Substitutions in a minibinder against a RelE/ParE family toxin

The target is a type II toxin-antitoxin system RelE/ParE family toxin from Flavobacteriales.

Target sequence: MRIIWSSKAETDLYNIIGYIHEYSPLNAKKVLKSILEFSETFANRPYKYQKEEFFNDESVRRAVTYSYRIVYKIYKEDIKILRVFNTRQQPNKI

Starting binder sequence: QREYTRVEFLERLARRLPASLGRFFGRRLERVAEEAEGEPDPGEAAVRARRLTRRWLRESAEFFAWFEERIRELEEEEEEEEEQQ

Predicted structure:
């Protein structure tokens, strides 16, 4: 299965990483690397993590690691990263 | 085009991050000034400010160097997958 990224997820990550980089470029690297590595594991067990209740769709999953939540959708040959949230420092709600 | 491959995604992110450096540089100068205010010796405050600024620049260079290496790794993975058909 292939990992693809939505434009909304790109903007989410740009805001998160840009914010951290302002005062800790090393921490920005750690966080970005952690998020990218975590997302690569979704292809191995796509249904491992719980359903994202907001979507009411069994193919939309929510994976949480430390301070971040990744929402993704399972397709036949792809996993699409939809959103990335900071669970402890959410700027504004959707 | 509302979706991107891993390589496309990282290239777009890398291009956008440098564009915010002007705003970031202003915030870095503010942080350095705040830390220098906590140092009673003006000469020591200047040394501390210079040290913190140089450390940030070094760490930022390391961040972008890692970023380019990761993109190269993903490009190689995509080439290998294409060769396997």
């Amino acid at each position: 299965m292939r990992i693809i990224w939505s434009s909304k997820a790109e903007t989410d990550l740009y805001n998160i990483i840009g914010y951290i980089h302002e005062y800790s470029p090393l921490n920005a690297k750690k966080v970005l690397k952690s998020i990218l590595e975590f997302s690569e594991t979704f292809a191995n067990r796509p249904y491992k993590y719980q359903k994202e209740e907001f979507f009411n769709d069994e193919s939309v999953r929510r994976a949480v690691t430390y301070s971040y939540r990744i929402v993704y959708k399972i397709y036949k040959e792809d996993i699409k990263i939809l959103r990335v949230f900071n669970t402890r420092q959410q700027p504004n709600k959707i | 085009q509302r979706e991107y491959t891993r390589v496309e995604f990282l290239e777009r992110l890398a291009r956008r991050l440098p564009a915010s450096l002007g705003r970031f540089f202003g915030r870095r100068l503010e942080r350095v000034a705040e830390e220098a205010e906590g140092e009673p010796d003006p000469g020591e405050a200047a040394v501390r400010a210079r040290r913190l600024t140089r450390r940030w620049l070094r760490e930022s260079a390391e961040f972008f160097a890692w970023f380019e290496e990761r993109i190269r790794e993903l490009e190689e993975e995509e080439e290998e997958e294409e060769e396997q058909q």

All structures here are modelled, and every statement about binding comes from computation, not experiment.

Trial 1. What does R6→H, early in the binder's first helix, do to the starting design?

Prediction: Computed binding goes down. In the starting design, which serves as the baseline, binder R6 rests against target E40 and forms a salt bridge with it. With histidine, the binder has no reliable placement on the target. Histidine is shorter and mostly uncharged, so it probably cannot maintain that charge pair.

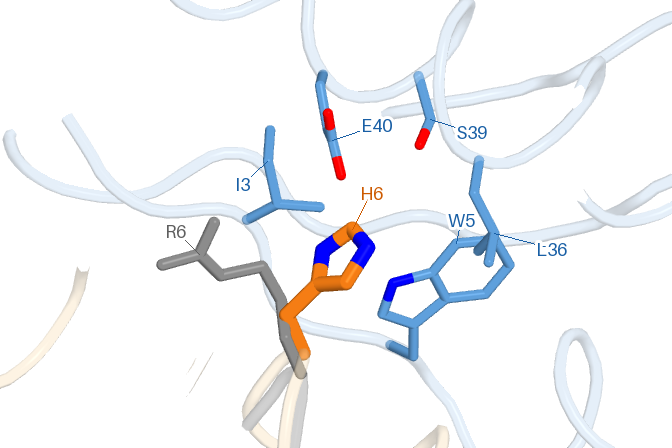
Binder R6→H, with the old side chain in gray, the new one in orange, and target residues including I3, W5 and E40 in blue. The close-ups each come from a single predicted structure, whose polar contacts are dashed; some don't hold up in repeat predictions, and the text doesn't count them.

Trial 2. How does R6→A fare at the same position?

Prediction: This variant also scores below the baseline, and its placement is again uncertain. Alanine has neither the reach nor the charge to pair with target E40. Since it is generally comfortable in a helix, the likelier explanation for both results is the missing long, positive side chain. R6 stays.

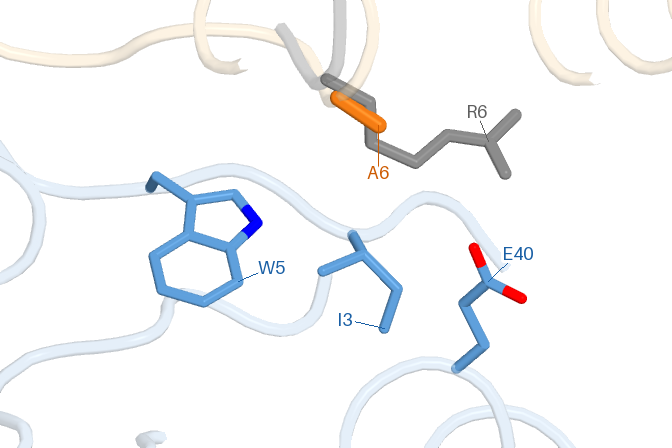
Binder R6→A, shown with target I3, W5 and E40.

Trial 3. What follows from S60→F in the binder's second helix?

Prediction: The modelled interface deteriorates sharply. Binder S60 hydrogen-bonds to target H21 and sits against target P25, whereas the phenylalanine variant yields no dependable bound arrangement. The ring cannot supply the hydroxyl's hydrogen bond and may be too bulky for so close an approach. Serine is kept.

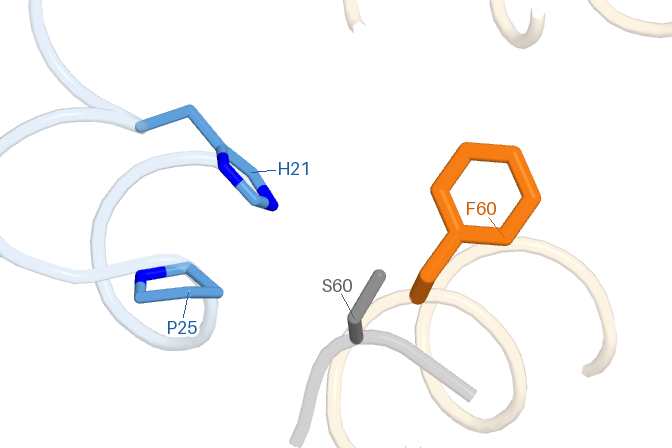
Binder S60→F beside target H21 and P25.

Trial 4. How does the design respond to L13→K in the first helix?

Prediction: Computed binding goes down steeply. The binder's L13 makes hydrophobic contact with target Y14 and L32. With lysine, the complex cannot be modelled with confidence, plausibly because a charge would have to shed its water to enter this nonpolar patch. The baseline is unchanged.

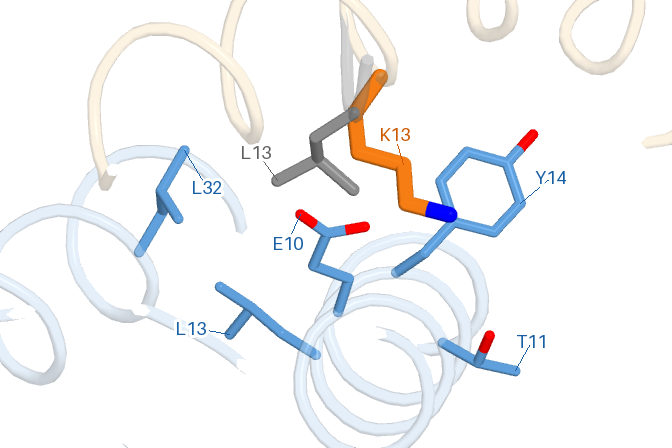
Binder L13→K among target residues including L13, Y14 and L32.

Trial 5. What is the effect of R28→F, farther along the first helix?

Prediction: The modelled interface improves greatly, and F28 joins the baseline. Binder R28 has no lasting contact with the target, and phenylalanine only grazes target E22. The gains lie elsewhere: binder S20 and R23 each form a hydrogen bond to target Y14, and binder F24 settles against target G18. Meanwhile, binder L13 loses contact with target L32, and binder R27 loses its salt bridge to target E22. The benefit therefore looks indirect, perhaps a change in how the first helix sits on the target.

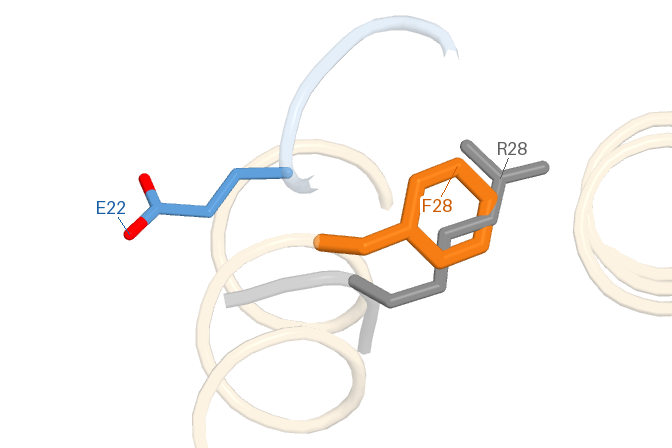
Binder R28→F, shown with target E22.

Trial 6. What happens with R27→H, one position earlier?

Prediction: The variant scores about level with the baseline and is not adopted. Binder R27 now simply leans against target E22, and histidine keeps that contact while adding a hydrogen bond to the same glutamate. Either polar side chain appears adequate here, although the same exchange is costly at binder position 6.

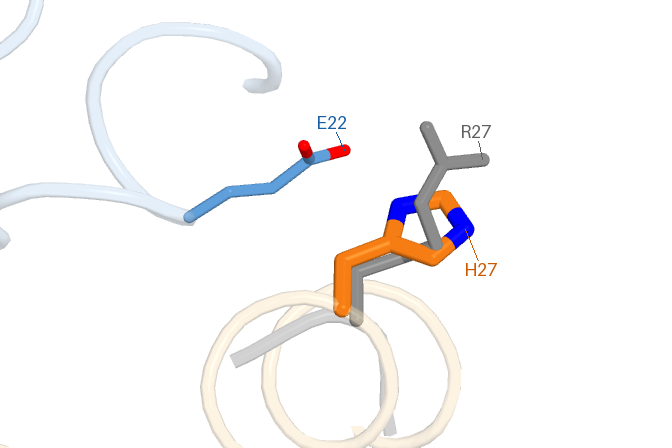
Binder R27→H next to target E22.

Trial 7. How does F63→L in the second helix compare with the baseline?

Prediction: Computed binding is roughly unchanged. The ring of binder F63 spans target I17, H21, A28, K29 and L32, while the smaller leucine retains only K29. Binder L10, S60 and F64 also lose their respective contacts with target L36, P25 and H21. On the other hand, binder W66 reaches target L36 and binder R27 regains its salt bridge to target E22, which may offset the losses. F63 remains.

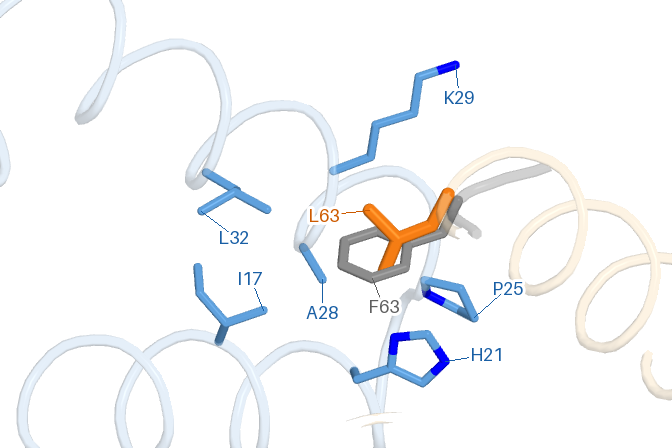
Binder F63→L with target residues including I17, H21, K29 and L32.

Trial 8. What comes of R16→P in the first helix?

Prediction: The design scores far below the baseline. Binder R16 forms a salt bridge with target E10, hydrogen-bonds to target T11 and lies against target Y14. Proline keeps only the Y14 contact, and the neighbouring binder L17 parts from target I17. Lacking a backbone amide hydrogen, proline may also distort the helix, an effect this trial cannot separate from the lost polar contacts. The salt bridge from binder R27 to target E22 returns but does not make up the difference, so R16 stays.

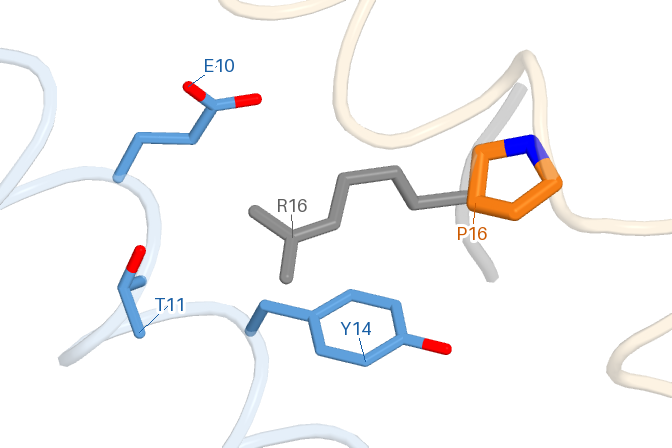
Binder R16→P facing target E10, T11 and Y14.

Trial 9. What does Y4→K do in the binder's N-terminal loop?

Prediction: The modelled interface deteriorates severely. Binder Y4 makes a backbone-to-backbone hydrogen bond with target W5 and rests on target S7. Lysine hydrogen-bonds to S7, but the backbone bond to W5 disappears, as does the one between binder R2 and target S7. The tyrosine probably helps hold the loop in register along the target's strand. Binder R27 again recovers its salt bridge to target E22 without rescuing the variant, and Y4 is retained.

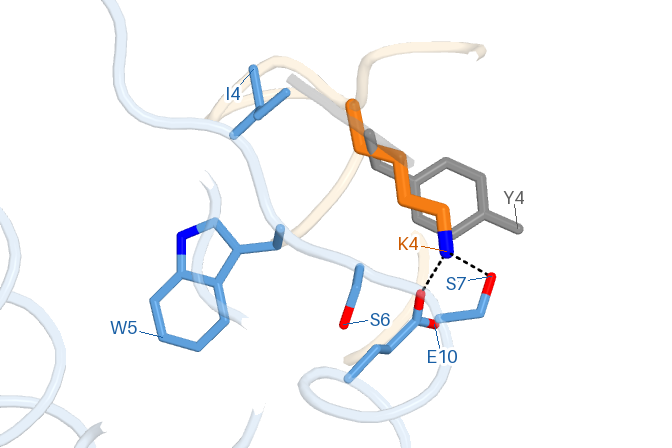
Binder Y4→K alongside target residues including W5, S6 and S7.

Trial 10. Where does R2→Y, in the same loop, leave the design?

Prediction: Computed binding holds about steady. Both residues bond to target S7 backbone to backbone, which likely explains why the side chain matters little. Binder F9 and W66 pick up contacts with target L36 to no clear advantage, and the baseline keeps R2.

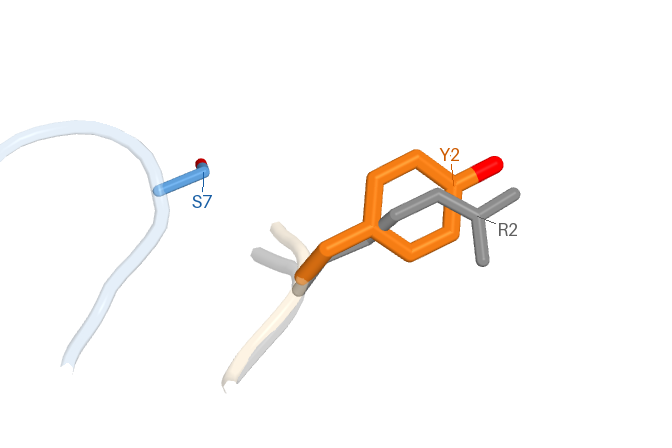
Binder R2→Y near target S7.

Trial 11. What results from L10→E in the first helix?

Prediction: Computed binding goes up, and the substitution is carried forward. Like the leucine, the binder's new E10 touches target L36, but it also puts a negative charge near target E40, which would ordinarily be unfavorable. However, binder R70 in the second helix now contacts L36 and forms a salt bridge with E40, while binder E3 gains packing against target K80. The glutamate may help draw R70 into the interface, where its positive charge could ease the repulsion.

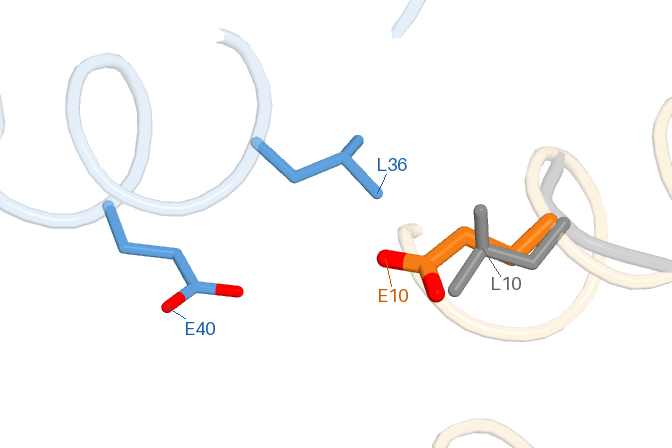
Binder L10→E beside target L36 and E40.

Trial 12. How does P18→R in the first helix turn out?

Prediction: It scores above the baseline and replaces it. Neither residue makes a persistent target contact. Elsewhere, binder R31 gains a salt bridge to target E22, while the packing of binder E3 on target K80 and of binder F64 on target H21 is lost. Removing a proline may let the helix take a more regular shape, though the contacts alone do not establish the cause.

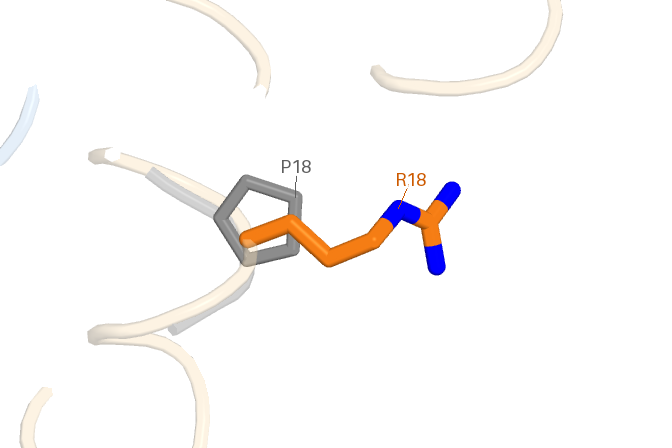
Binder P18→R, with no target residue close enough to be drawn.

Trial 13. What about A49→R in the second helix?

Prediction: The modelled interface is much the same. Neither alanine nor arginine engages the target steadily from this position, so the added charge seems to have no partner there. A49 is left in place.

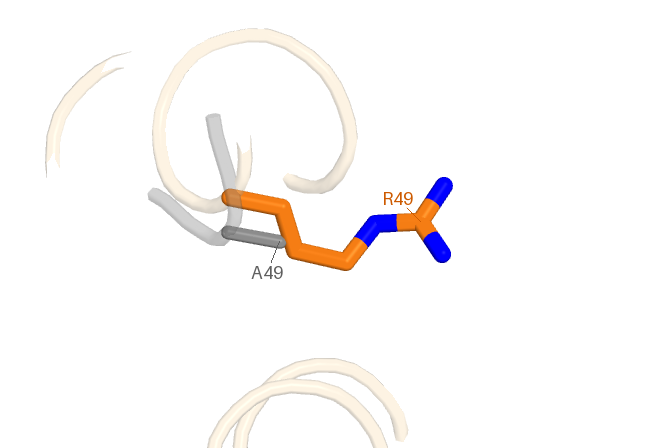
Binder A49→R, with no target residue within drawing range.

Trial 14. How does F9→L in the first helix affect the design?

Prediction: The variant scores on a par with the baseline. Binder F9 nestles against target W5, E10 and L13, and leucine holds the first two. Binder Y4 and R16 gain packing against target E10, while binder R31 loses a hydrogen bond to the backbone of target E22. A smaller hydrophobic side chain seems sufficient, but with no clear gain F9 stays.

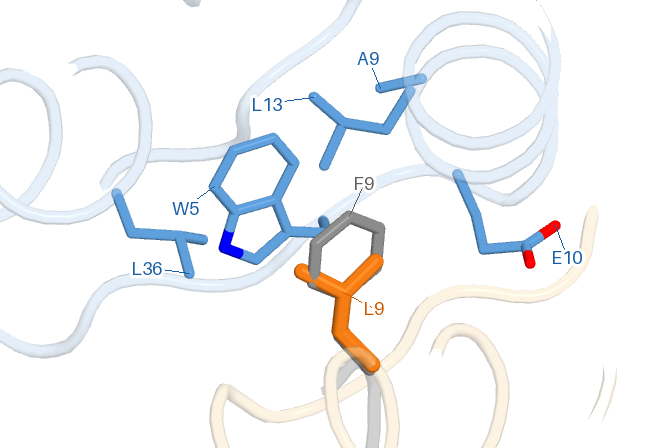
Binder F9→L among target residues including W5, E10 and L13.

Trial 15. What is the outcome of E3→L in the N-terminal loop?

Prediction: Computed binding hardly moves. Binder E3 forms a salt bridge with target K80, whereas leucine lies against target I4, S6 and K80. Binder R31 again loses its bond to the backbone of target E22. The new packing appears to be a roughly even trade for the charge pair, and the baseline keeps E3.

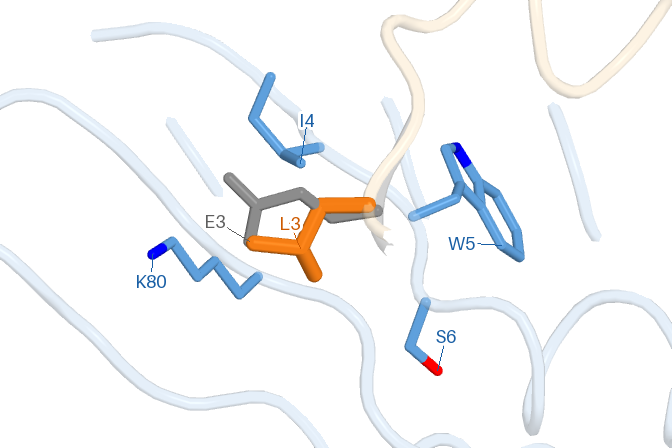
Binder E3→L with target I4, W5, S6 and K80.

Trial 16. What does Q1→M do at the binder's N terminus?

Prediction: It scores about the same as the baseline and is not taken up. Binder Q1 only brushes target S7, K8 and K80, and methionine makes no stable contact, although binder E3 regains its packing against K80. The terminal side chain probably contributes little.

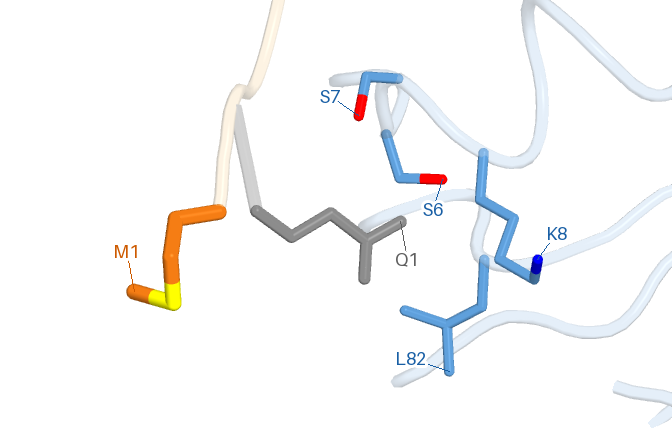
Binder Q1→M near target S6, S7, K8 and L82.

The best design overall carries L10→E + P18→R + R28→F. It scores far above the starting design, and its interface is predicted with confidence.

Final binder sequence: QREYTRVEFEERLARRLRASLGRFFGRFLERVAEEAEGEPDPGEAAVRARRLTRRWLRESAEFFAWFEERIRELEEEEEEEEEQQ

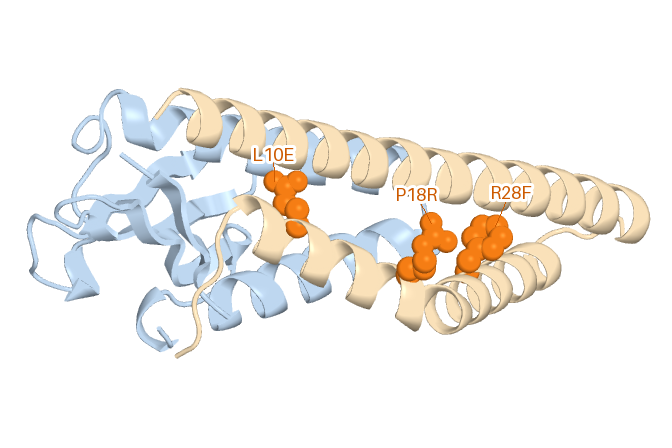
The final complex, with the target in pale blue, the binder in pale orange and the side chains that differ from the start as orange spheres.

What do the predictions favor in a binder for this target?

They favor an N-terminal loop whose backbone pairs with target W5 and S7, with tyrosine at binder position 4. Positions 1 to 3 tolerate the substitutions tried. Along the first helix, they favor long, positive side chains opposite the target's glutamates: binder R6 meets target E40, binder R12 and R16 meet target E10, and binder R23, R27 and R31 surround target E22, with histidine also acceptable at 27. Hydrophobic side chains suit binder positions 9 and 13, which together cover target W5, L13, Y14 and L32.

In the second helix, the models favor a small, polar serine at binder position 60, against target H21 and P25. Binder W56, F63 and W66 provide broad packing around it, though leucine can serve at 63. Glutamate at binder position 10, arginine at 18 and phenylalanine at 28 all raise computed binding, apparently through contacts made by other residues.

The predictions argue against trading binder R6 for a short, neutral residue, placing lysine at 4 or 13, putting a bulky ring at 60, or having proline at 16 or 18 within the first helix.